# Exploring an antibody interface with a ribosomal subunit interface protein

The starting design is an antibody Fv set against a patch of helices, strands and loops on the ribosomal subunit interface protein of Candidatus Harrisonbacteria, possibly one domain of that protein. Every structure and binding verdict here comes from prediction, and none has been measured.

Target sequence: MKINIKTKNFDLTPIIKEYVEEKIGSLSKLVEKYGDVIVDVEASKPSMHHNKGDKVFYAEANLDLPNKLLRAENSDFDIYVAINGVKDKLRQEILKYKDQQSDH

Starting design: VH: QVQLVQSGAEVRKPGASVKVSCKASGDGFSYHRVSWVRQAPGQGLEWMGGIVAIFDIINYAQAFQGRVTITANESTSTAYMELSSLRSEDTAIYYCARTYGEILALVYWGAGTLVTVSS VL: DIQMTQSPSTLSASIGDRVTITCRASEGIDSRLAWYQQKPGKAPKLLIYKASSLQSGAPSRFSGSGSGTDFTLTISSLQPDDFATYYCQQSKTRLWTFGGGTKLEIK

A model of the two together, with the target as the first chain:
């Protein structure tokens, strides 16, 4: 699994990079039979114009599998929770994809 | 390993201010929430506020709004809590504590700083 | 602010007992609840997060349950090291609150 990481409105630091690689990387076993798949992860901090006590971080992932792009997104007031929620949702999308493949 | 080292005990008179420091070792200071929690003698825990330094996200409990100021210095990995207009009821141990990753709870704790307010 | 009500405030129990402590939130907090143990003269220690997840290094005899407004901490077989004060804490919003605490005493 190759993990590409992009951030908006803050710099990608080693600690956030390592966290994304740990969480998204934990899904690699579920997709190992499809080869070295690519996942694109984005994380962004809240806009200052919308920060009246509702500072919400946004994260998303797009996983490129044979004949399908799987997508998950999550928001939270905590950046780690936003990213971990993407991992959880993407795991569910992977399981759904694999079930569809086994019916075929 | 994360350790939180707090400044030493303080004695103040009513009406004064106190500033307590919390120096973090290890990684992740700027991206994890540092909270301040106090405990008066024989009493429970009281959350005062918290800061996520890199994003400058600061929140205060209603009971302390207007009296507490929480700041951080990223280059020294140090958080600060300043409490103004001190009263005898502010005599307490003041803890700093920090999150870890997605755990929305206080995983790492300082040893506490005793602040005594005596008239 | 979300109010957290713990009960009982004091509990007496014997070694080997099964102990249950409850915590109630004034409004729904999903599963964003933590439990802490504190011994006299020491900082609190995290036991449970996300209502039921055991913190690394916490003994397996501790378990948490509940969601929404009603939560419990259970000690399956009380040990001498478990006599302490226990606090719940909500993290639903950025304004965190603790419960009033439950002091667990030897009978």
């Amino acid at each position: 699994m190759k993990i590409n990481i992009k951030t908006k409105n803050f710099d990608l630091t080693p600690i956030i990079k390592e966290y994304v690689e740990e969480k998204i990387g934990s899904l690699s076993k579920l997709v190992e039979k499809y080869g070295d798949v690519i996942v694109d992860v984005e994380a962004s901090k809240p806009s200052m114009h919308h920060n009246k006590g509702d500072k919400v971080f946004y994260a998303e992932a797009n996983l490129d599998l044979p004949n399908k792009l799987l997508r998950a997104e999550n928001s939270d007031f905590d950046i780690y929770v936003a990213i971990n929620g993407v991992k959880d949702k993407l795991r569910q999308e992977i399981l759904k994809y694999k079930d569809q493949q086994s019916d075929h | 390993q994360v350790q939180l080292v707090q400044s030493g005990a303080e004695v103040r008179k009513p009406g004064a201010s106190v500033k307590v420091s919390c120096k973090a070792s290890g990684d992740g200071f700027s991206y994890h929430r540092v909270s301040w929690v106090r405990q008066a003698p024989g009493q429970g825990l009281e959350w005062m506020g918290g800061i996520v330094a890199i994003f400058d996200i600061i929140n205060y409990a209603q009971a302390f709004q207007g009296r507490v100021t929480i700041t951080a210095n990223e280059s020294t990995s140090t958080a600060y809590m300043e409490l103004s207009s001190l009263r005898s009821e502010d005599t307490a141990i003041y803890y700093c504590a920090r999150t870890y990753g997605e755990i929305l709870a206080l995983v790492y704790w300082g040893a506490g700083t005793l602040v005594t307010v005596s008239s | 602010d979300i109010q957290m009500t713990q009960s009982p405030s004091t509990l007496s129990a014997s070694i080997g007992d099964r102990v249950t402590i409850t915590c109630r939130a004034s409004e729904g907090i999903d599963s964003r609840l933590a439990w802490y143990q504190q011994k006299p003269g020491k900082a609190p220690k995290l036991l449970i997060y996300k209502a039921s997840s055991l913190q690394s290094g916490a003994p397996s005899r501790f378990s948490g349950s509940g969601s929404g407004t009603d939560f419990t901490l259970t000690i399956s077989s009380l040990q001498p090291d478990d006599f302490a004060t226990y606090y719940c804490q909500q993290s639903k919003t950025r304004l965190w609150t603790f419960g009033g605490g439950t002091k667990l005493e030897i009978k």

H: and L: mark the binder's heavy and light chains, and residues without a prefix belong to the target. Numbering is sequential along each chain.

In CDR-H1, H:Tyr31 lies against Thr13, Ile15, Ile16 and Tyr80, while H:His32 hydrogen-bonds to Tyr80. In CDR-H2, H:Phe55 meets Phe10, Lys45, Phe57 and Ile79, with H:Ile57 beside Lys55 and Phe57. CDR-H3 contributes H:Glu102, which reaches the helical residues Tyr19, Lys23, Tyr80, Val81 and Asn84, and H:Leu104, which rests on Phe77, Asp78 and Val81. From the light chain, L:Arg32 pairs with Asp76, and L:Arg94 reaches Gly53, Lys55 and Phe77.

Each round tests a mutation against the baseline, the best design up to that point.

## H:Tyr31→Arg

What happens when H:Tyr31 in CDR-H1 becomes arginine? Predicted binding is far weaker. Tyrosine covers Thr13, Ile15, Ile16 and Tyr80, whereas the arginine variant cannot be placed reliably on the target. A flexible, charged side chain is probably a poor match for this largely nonpolar patch.

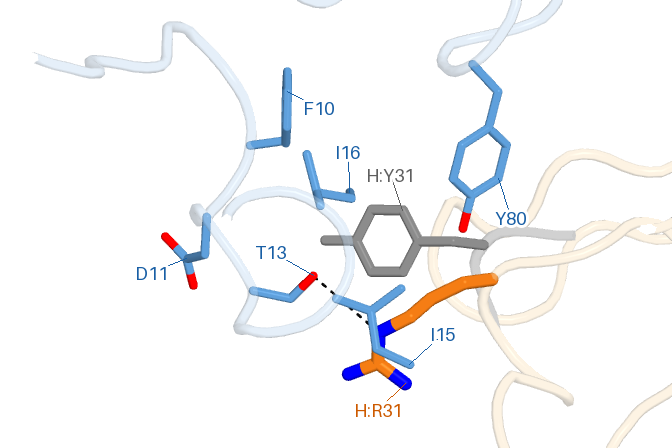
H:Tyr31→Arg near target Thr13, Ile15, Ile16 and Tyr80, with the old side chain gray, the new one orange and the target's residues blue. Throughout, dashed lines are the polar contacts of just the one model drawn; the description keeps to bonds found in a majority of the models.

## H:Tyr31→Phe

And if the same tyrosine becomes phenylalanine? The design is about level by the score, so tyrosine stays. The ring still touches Thr13, Ile16 and Tyr80, though no longer Ile15. Together with the arginine result, this suggests that the ring matters and its hydroxyl is dispensable.

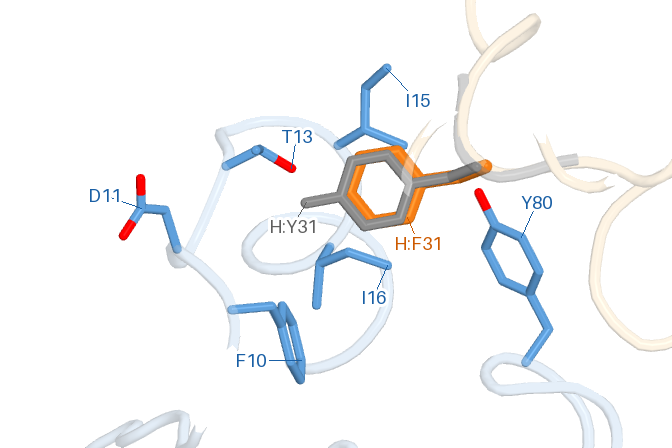
H:Tyr31→Phe near target Thr13, Ile15, Ile16 and Tyr80.

## L:Arg94→Glu

How does reversing a charge in CDR-L3, with L:Arg94→Glu, affect the design? It outperforms the baseline in silico, and the mutation is carried forward.

Arginine hydrogen-bonds to the backbone of Gly53, Lys55 and Phe77 and leans on the latter two. Glutamate keeps only a nonbonded contact with Phe77, and H:Ile57 also loses touch with Lys55. These losses do not explain the gain. A negative charge may sit more comfortably near Lys52 and Lys55, although no salt bridge appears.

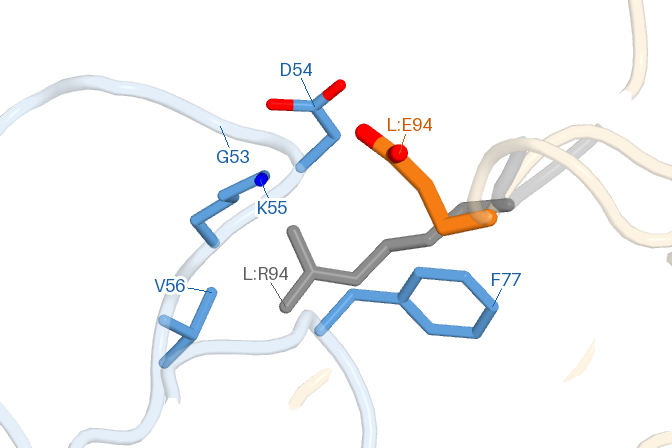
L:Arg94→Glu near target Gly53, Asp54, Lys55, Val56 and Phe77.

## H:Glu102→His

Can histidine stand in for H:Glu102 in CDR-H3? The modelled interface deteriorates, and glutamate is retained. Histidine preserves the hydrogen bond to Tyr19 and the contacts with Tyr80, Val81 and Asn84, but the salt bridge to Lys23 disappears. So does the hydrogen bond from H:His32 to Tyr80. The missing charge pair is a likely cause, since a mostly neutral histidine cannot complement lysine as a carboxylate does.

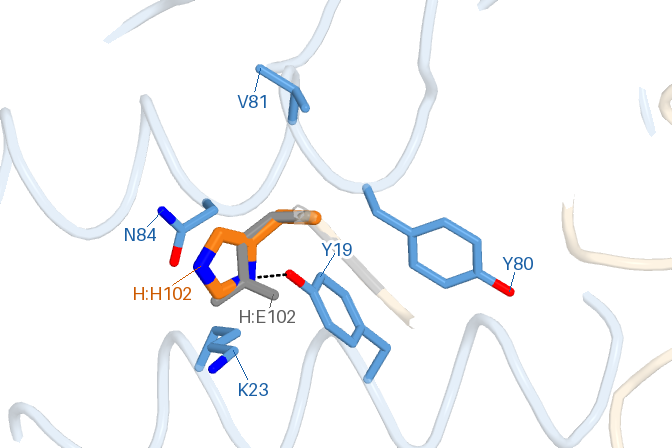
H:Glu102→His near target Tyr19, Lys23, Tyr80, Val81 and Asn84.

## H:Thr99→Lys

What does H:Thr99→Lys do, near the start of CDR-H3? This variant is expected to be a stronger binder and becomes the baseline. Threonine has no consistent contact with the target, while lysine forms a salt bridge with the loop residue Asp78. Its length and positive charge appear to bring that acidic group within reach.

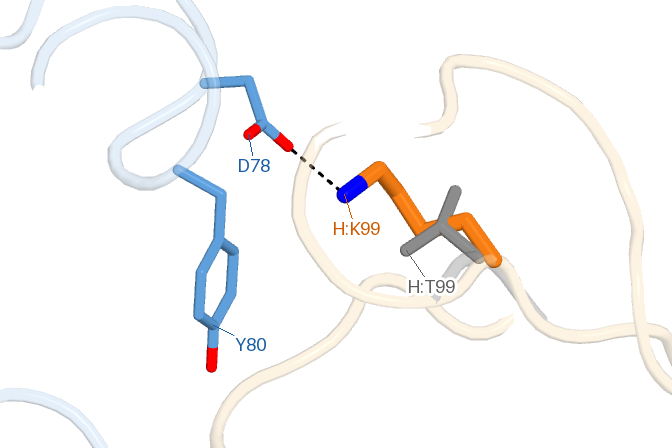
H:Thr99→Lys near target Asp78 and Tyr80.

## H:His32→Tyr

Does a larger ring in CDR-H1, from H:His32→Tyr, make a difference? Predicted binding is essentially unchanged, and histidine remains. In this comparison both rings simply lie against Tyr80, and the variant adds a contact between H:Phe55 and Lys45. Either ring seems adequate here.

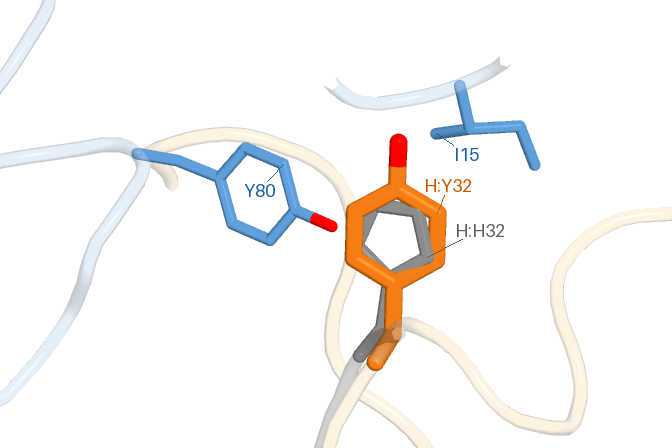
H:His32→Tyr near target Ile15 and Tyr80.

## L:Arg32→Glu

What about a charge reversal in CDR-L1, L:Arg32→Glu? It is far inferior by the score and is dropped. Arginine forms a salt bridge with the strand residue Asp76, but glutamate finds no lasting partner. New contacts elsewhere, H:Tyr31 with Tyr80, H:Lys99 with Asp78 and L:Leu95 with Lys52, do not compensate. The cause could be the lost bridge, repulsion between acids, or both.

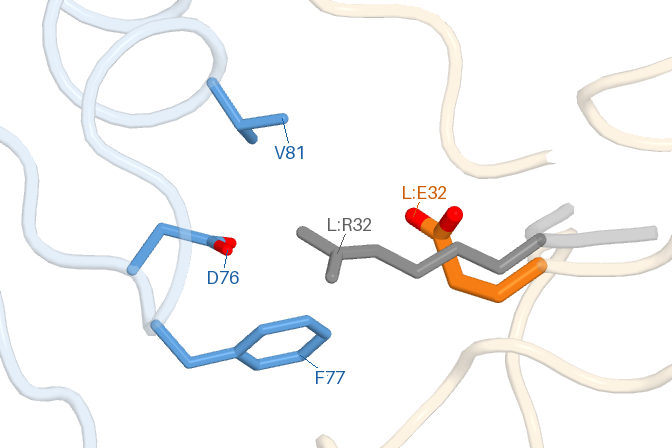
L:Arg32→Glu near target Asp76, Phe77 and Val81.

## L:Arg32→Thr

How does a neutral replacement, L:Arg32→Thr, compare? It too underperforms the baseline in silico by a wide margin, so arginine stays. Threonine gives up the bridge to Asp76 and makes no stable contact of its own. Because it carries no charge, repulsion cannot account for both results. The shared loss of the salt bridge is the simpler explanation.

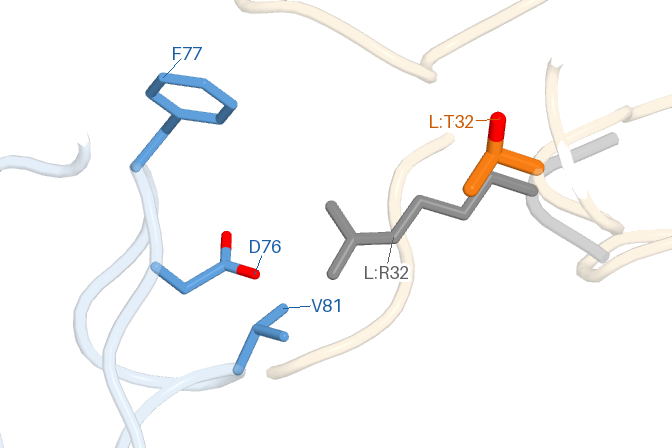
L:Arg32→Thr near target Asp76, Phe77 and Val81.

## H:Phe55→Asp

What follows from H:Phe55→Asp in CDR-H2? The variant is expected to be a much weaker binder and is set aside. In the baseline, phenylalanine nestles against Phe10, Phe57 and Ile79. Aspartate leaves this hydrophobic cluster and instead contacts Lys45, forming a salt bridge. That charge pair apparently cannot repay the loss of buried nonpolar surface.

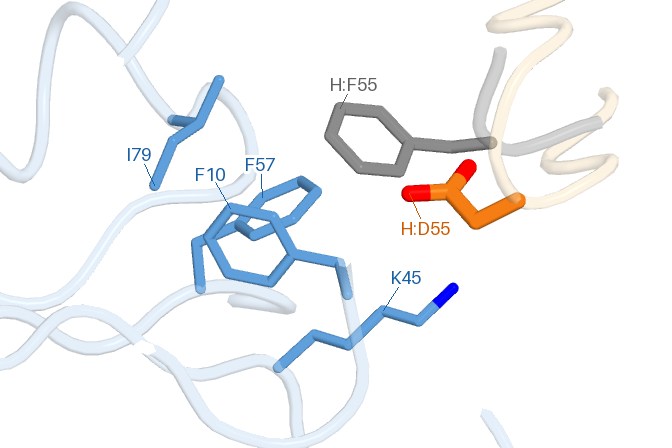
H:Phe55→Asp near target Phe10, Lys45, Phe57 and Ile79.

## H:Gly28→Val

Does adding a side chain in CDR-H1, with H:Gly28→Val, change anything? The modelled interface holds about steady, and glycine is kept. Glycine only grazes Ile15, while valine sits against it. The pairing is chemically reasonable, but may be too peripheral to count for much.

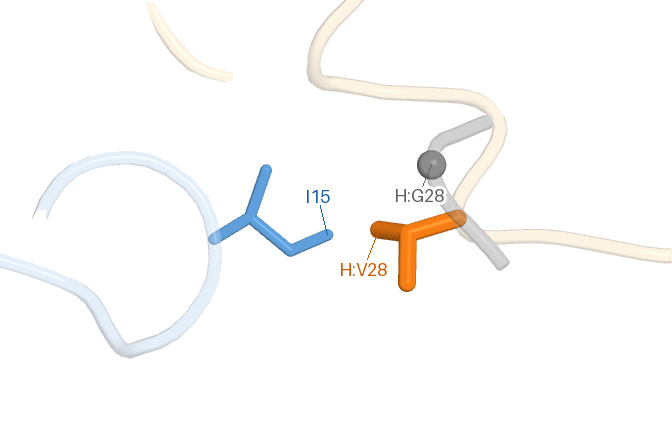
H:Gly28→Val near target Ile15.

## H:Leu104→Lys

How does the design respond to H:Leu104→Lys in CDR-H3? Predicted binding is much weaker, and leucine stays. Leucine fits against Phe77, Asp78 and Val81, but with lysine no dependable arrangement of the complex emerges. Although Asp78 offers a negative charge, it already pairs with H:Lys99, and Phe77 and Val81 probably call for a nonpolar neighbour.

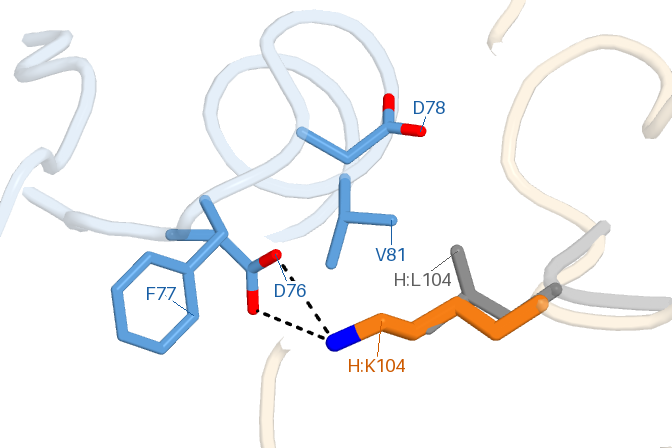
H:Leu104→Lys near target Asp76, Phe77, Asp78 and Val81.

## H:Gly28→Thr

Back in CDR-H1, what does H:Gly28→Thr bring? It performs about as well as the baseline in silico and is not adopted. Like valine, threonine turns a glancing approach to Ile15 into a real contact. With polar and nonpolar versions of this branched shape faring alike, the contact seems to contribute little.

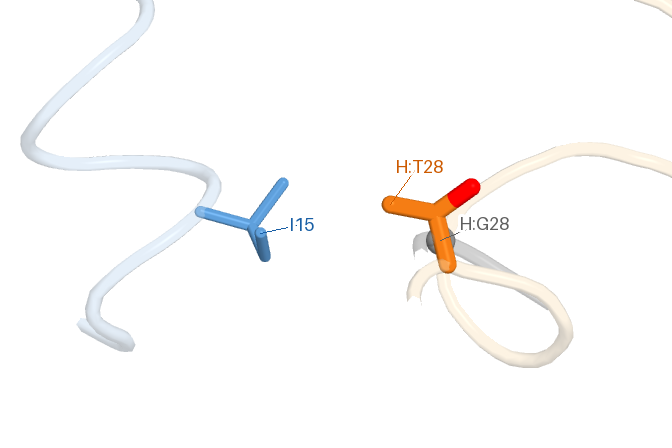
H:Gly28→Thr near target Ile15.

## H:Gly101→Pro

What is the effect of H:Gly101→Pro within CDR-H3? The variant is inferior by the score, leaving the baseline in place. Glycine just brushes Tyr19, Asp78 and Tyr80, whereas proline presses against both tyrosines. H:Phe55 gains a contact with Lys45, but H:Glu102 loses its contact with Val81. Proline's restricted backbone may unsettle the loop and its neighbouring glutamate.

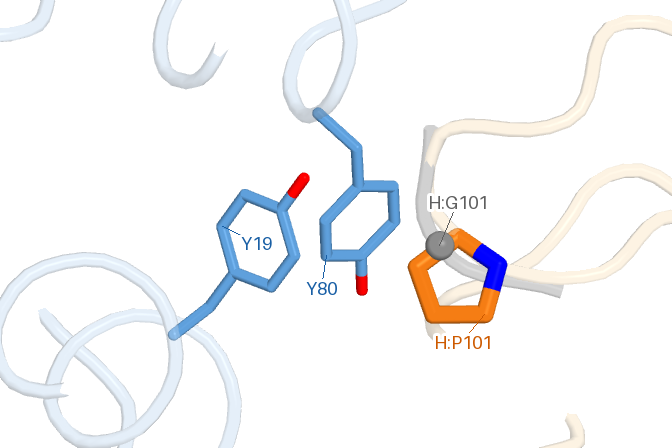
H:Gly101→Pro near target Tyr19 and Tyr80.

## H:Gly101→Asn

And with asparagine in place of H:Gly101? The modelled interface improves, and this mutation joins the baseline. Asparagine also settles against Tyr19 and Tyr80, this time with no contact lost elsewhere. Since proline reaches the same tyrosines, those contacts alone cannot explain the difference. Asparagine tolerates many backbone shapes that glycine adopts, so it may fill the space without straining the loop.

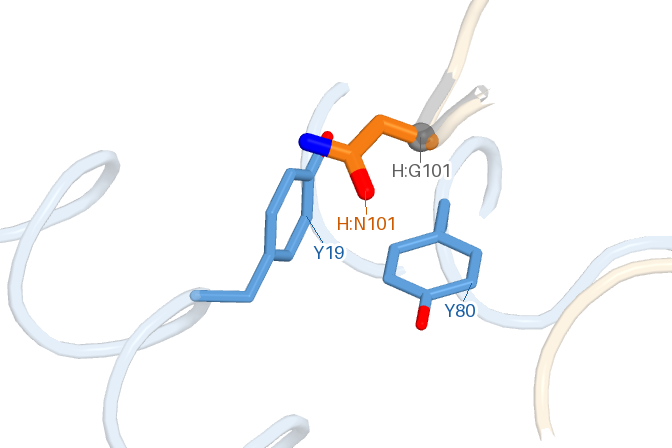
H:Gly101→Asn near target Tyr19 and Tyr80.

## L:Thr93→Tyr

Where does L:Thr93→Tyr in CDR-L3 leave the design? Predicted binding is much the same, and threonine is retained. Threonine skims Phe77, while tyrosine lies against Gly53, and H:His32 loses its hydrogen bond to Tyr80. The changes may offset each other, or both may be minor.

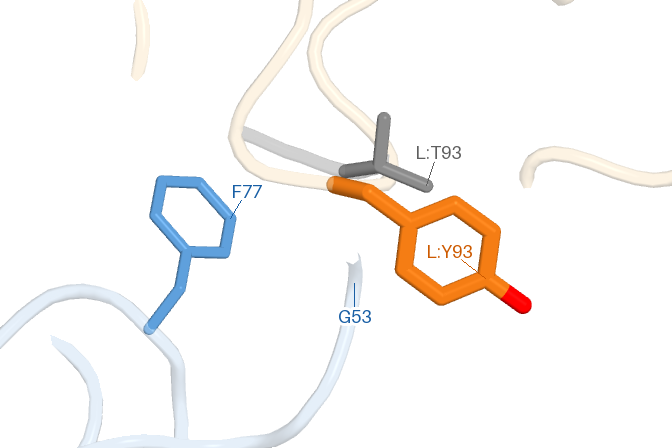
L:Thr93→Tyr near target Gly53 and Phe77.

## The resulting design

The best design overall carries L:Arg94→Glu, H:Thr99→Lys and H:Gly101→Asn. It is far superior to the start by the score, and its interface is predicted with confidence. In this model, L:Glu94 touches Gly53 and Phe77 and also hydrogen-bonds to the Gly53 backbone.

Final design: VH: QVQLVQSGAEVRKPGASVKVSCKASGDGFSYHRVSWVRQAPGQGLEWMGGIVAIFDIINYAQAFQGRVTITANESTSTAYMELSSLRSEDTAIYYCARKYNEILALVYWGAGTLVTVSS VL: DIQMTQSPSTLSASIGDRVTITCRASEGIDSRLAWYQQKPGKAPKLLIYKASSLQSGAPSRFSGSGSGTDFTLTISSLQPDDFATYYCQQSKTELWTFGGGTKLEIK

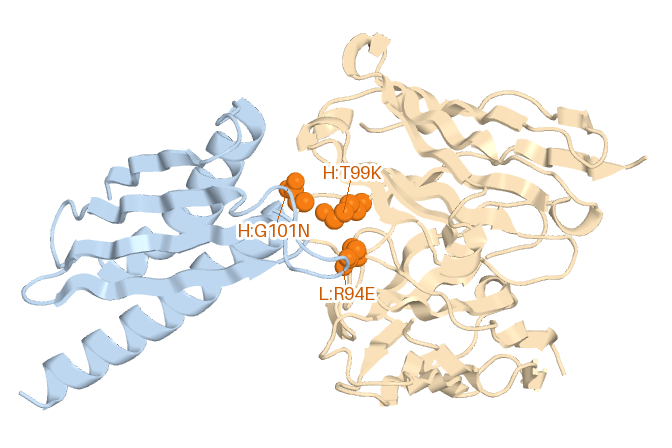
The whole final complex, with the target pale blue, the binder pale orange and the side chains that differ from the start shown as orange spheres.

## What this target wants from a binder

The predictions favor nonpolar side chains on the target's hydrophobic patches: tyrosine or phenylalanine at H:31 near Thr13 and the adjoining helix, H:Phe55 against Phe10, Phe57 and Ile79, and H:Leu104 against Phe77 and Val81. The charged replacements tried at these positions are all predicted to weaken binding greatly, even when a salt bridge forms.

They also favor well-placed opposite charges: L:Arg32 for Asp76, H:Lys99 for Asp78 and H:Glu102 for Lys23. Glutamate is preferred to arginine at L:94, for less certain reasons, and asparagine suits H:101 beside Tyr19 and Tyr80. The substitutions tried at H:28, H:32 and L:93 make little difference.

On this computed evidence, avoid putting charge on the hydrophobic patches, breaking those salt bridges, or placing proline at H:101.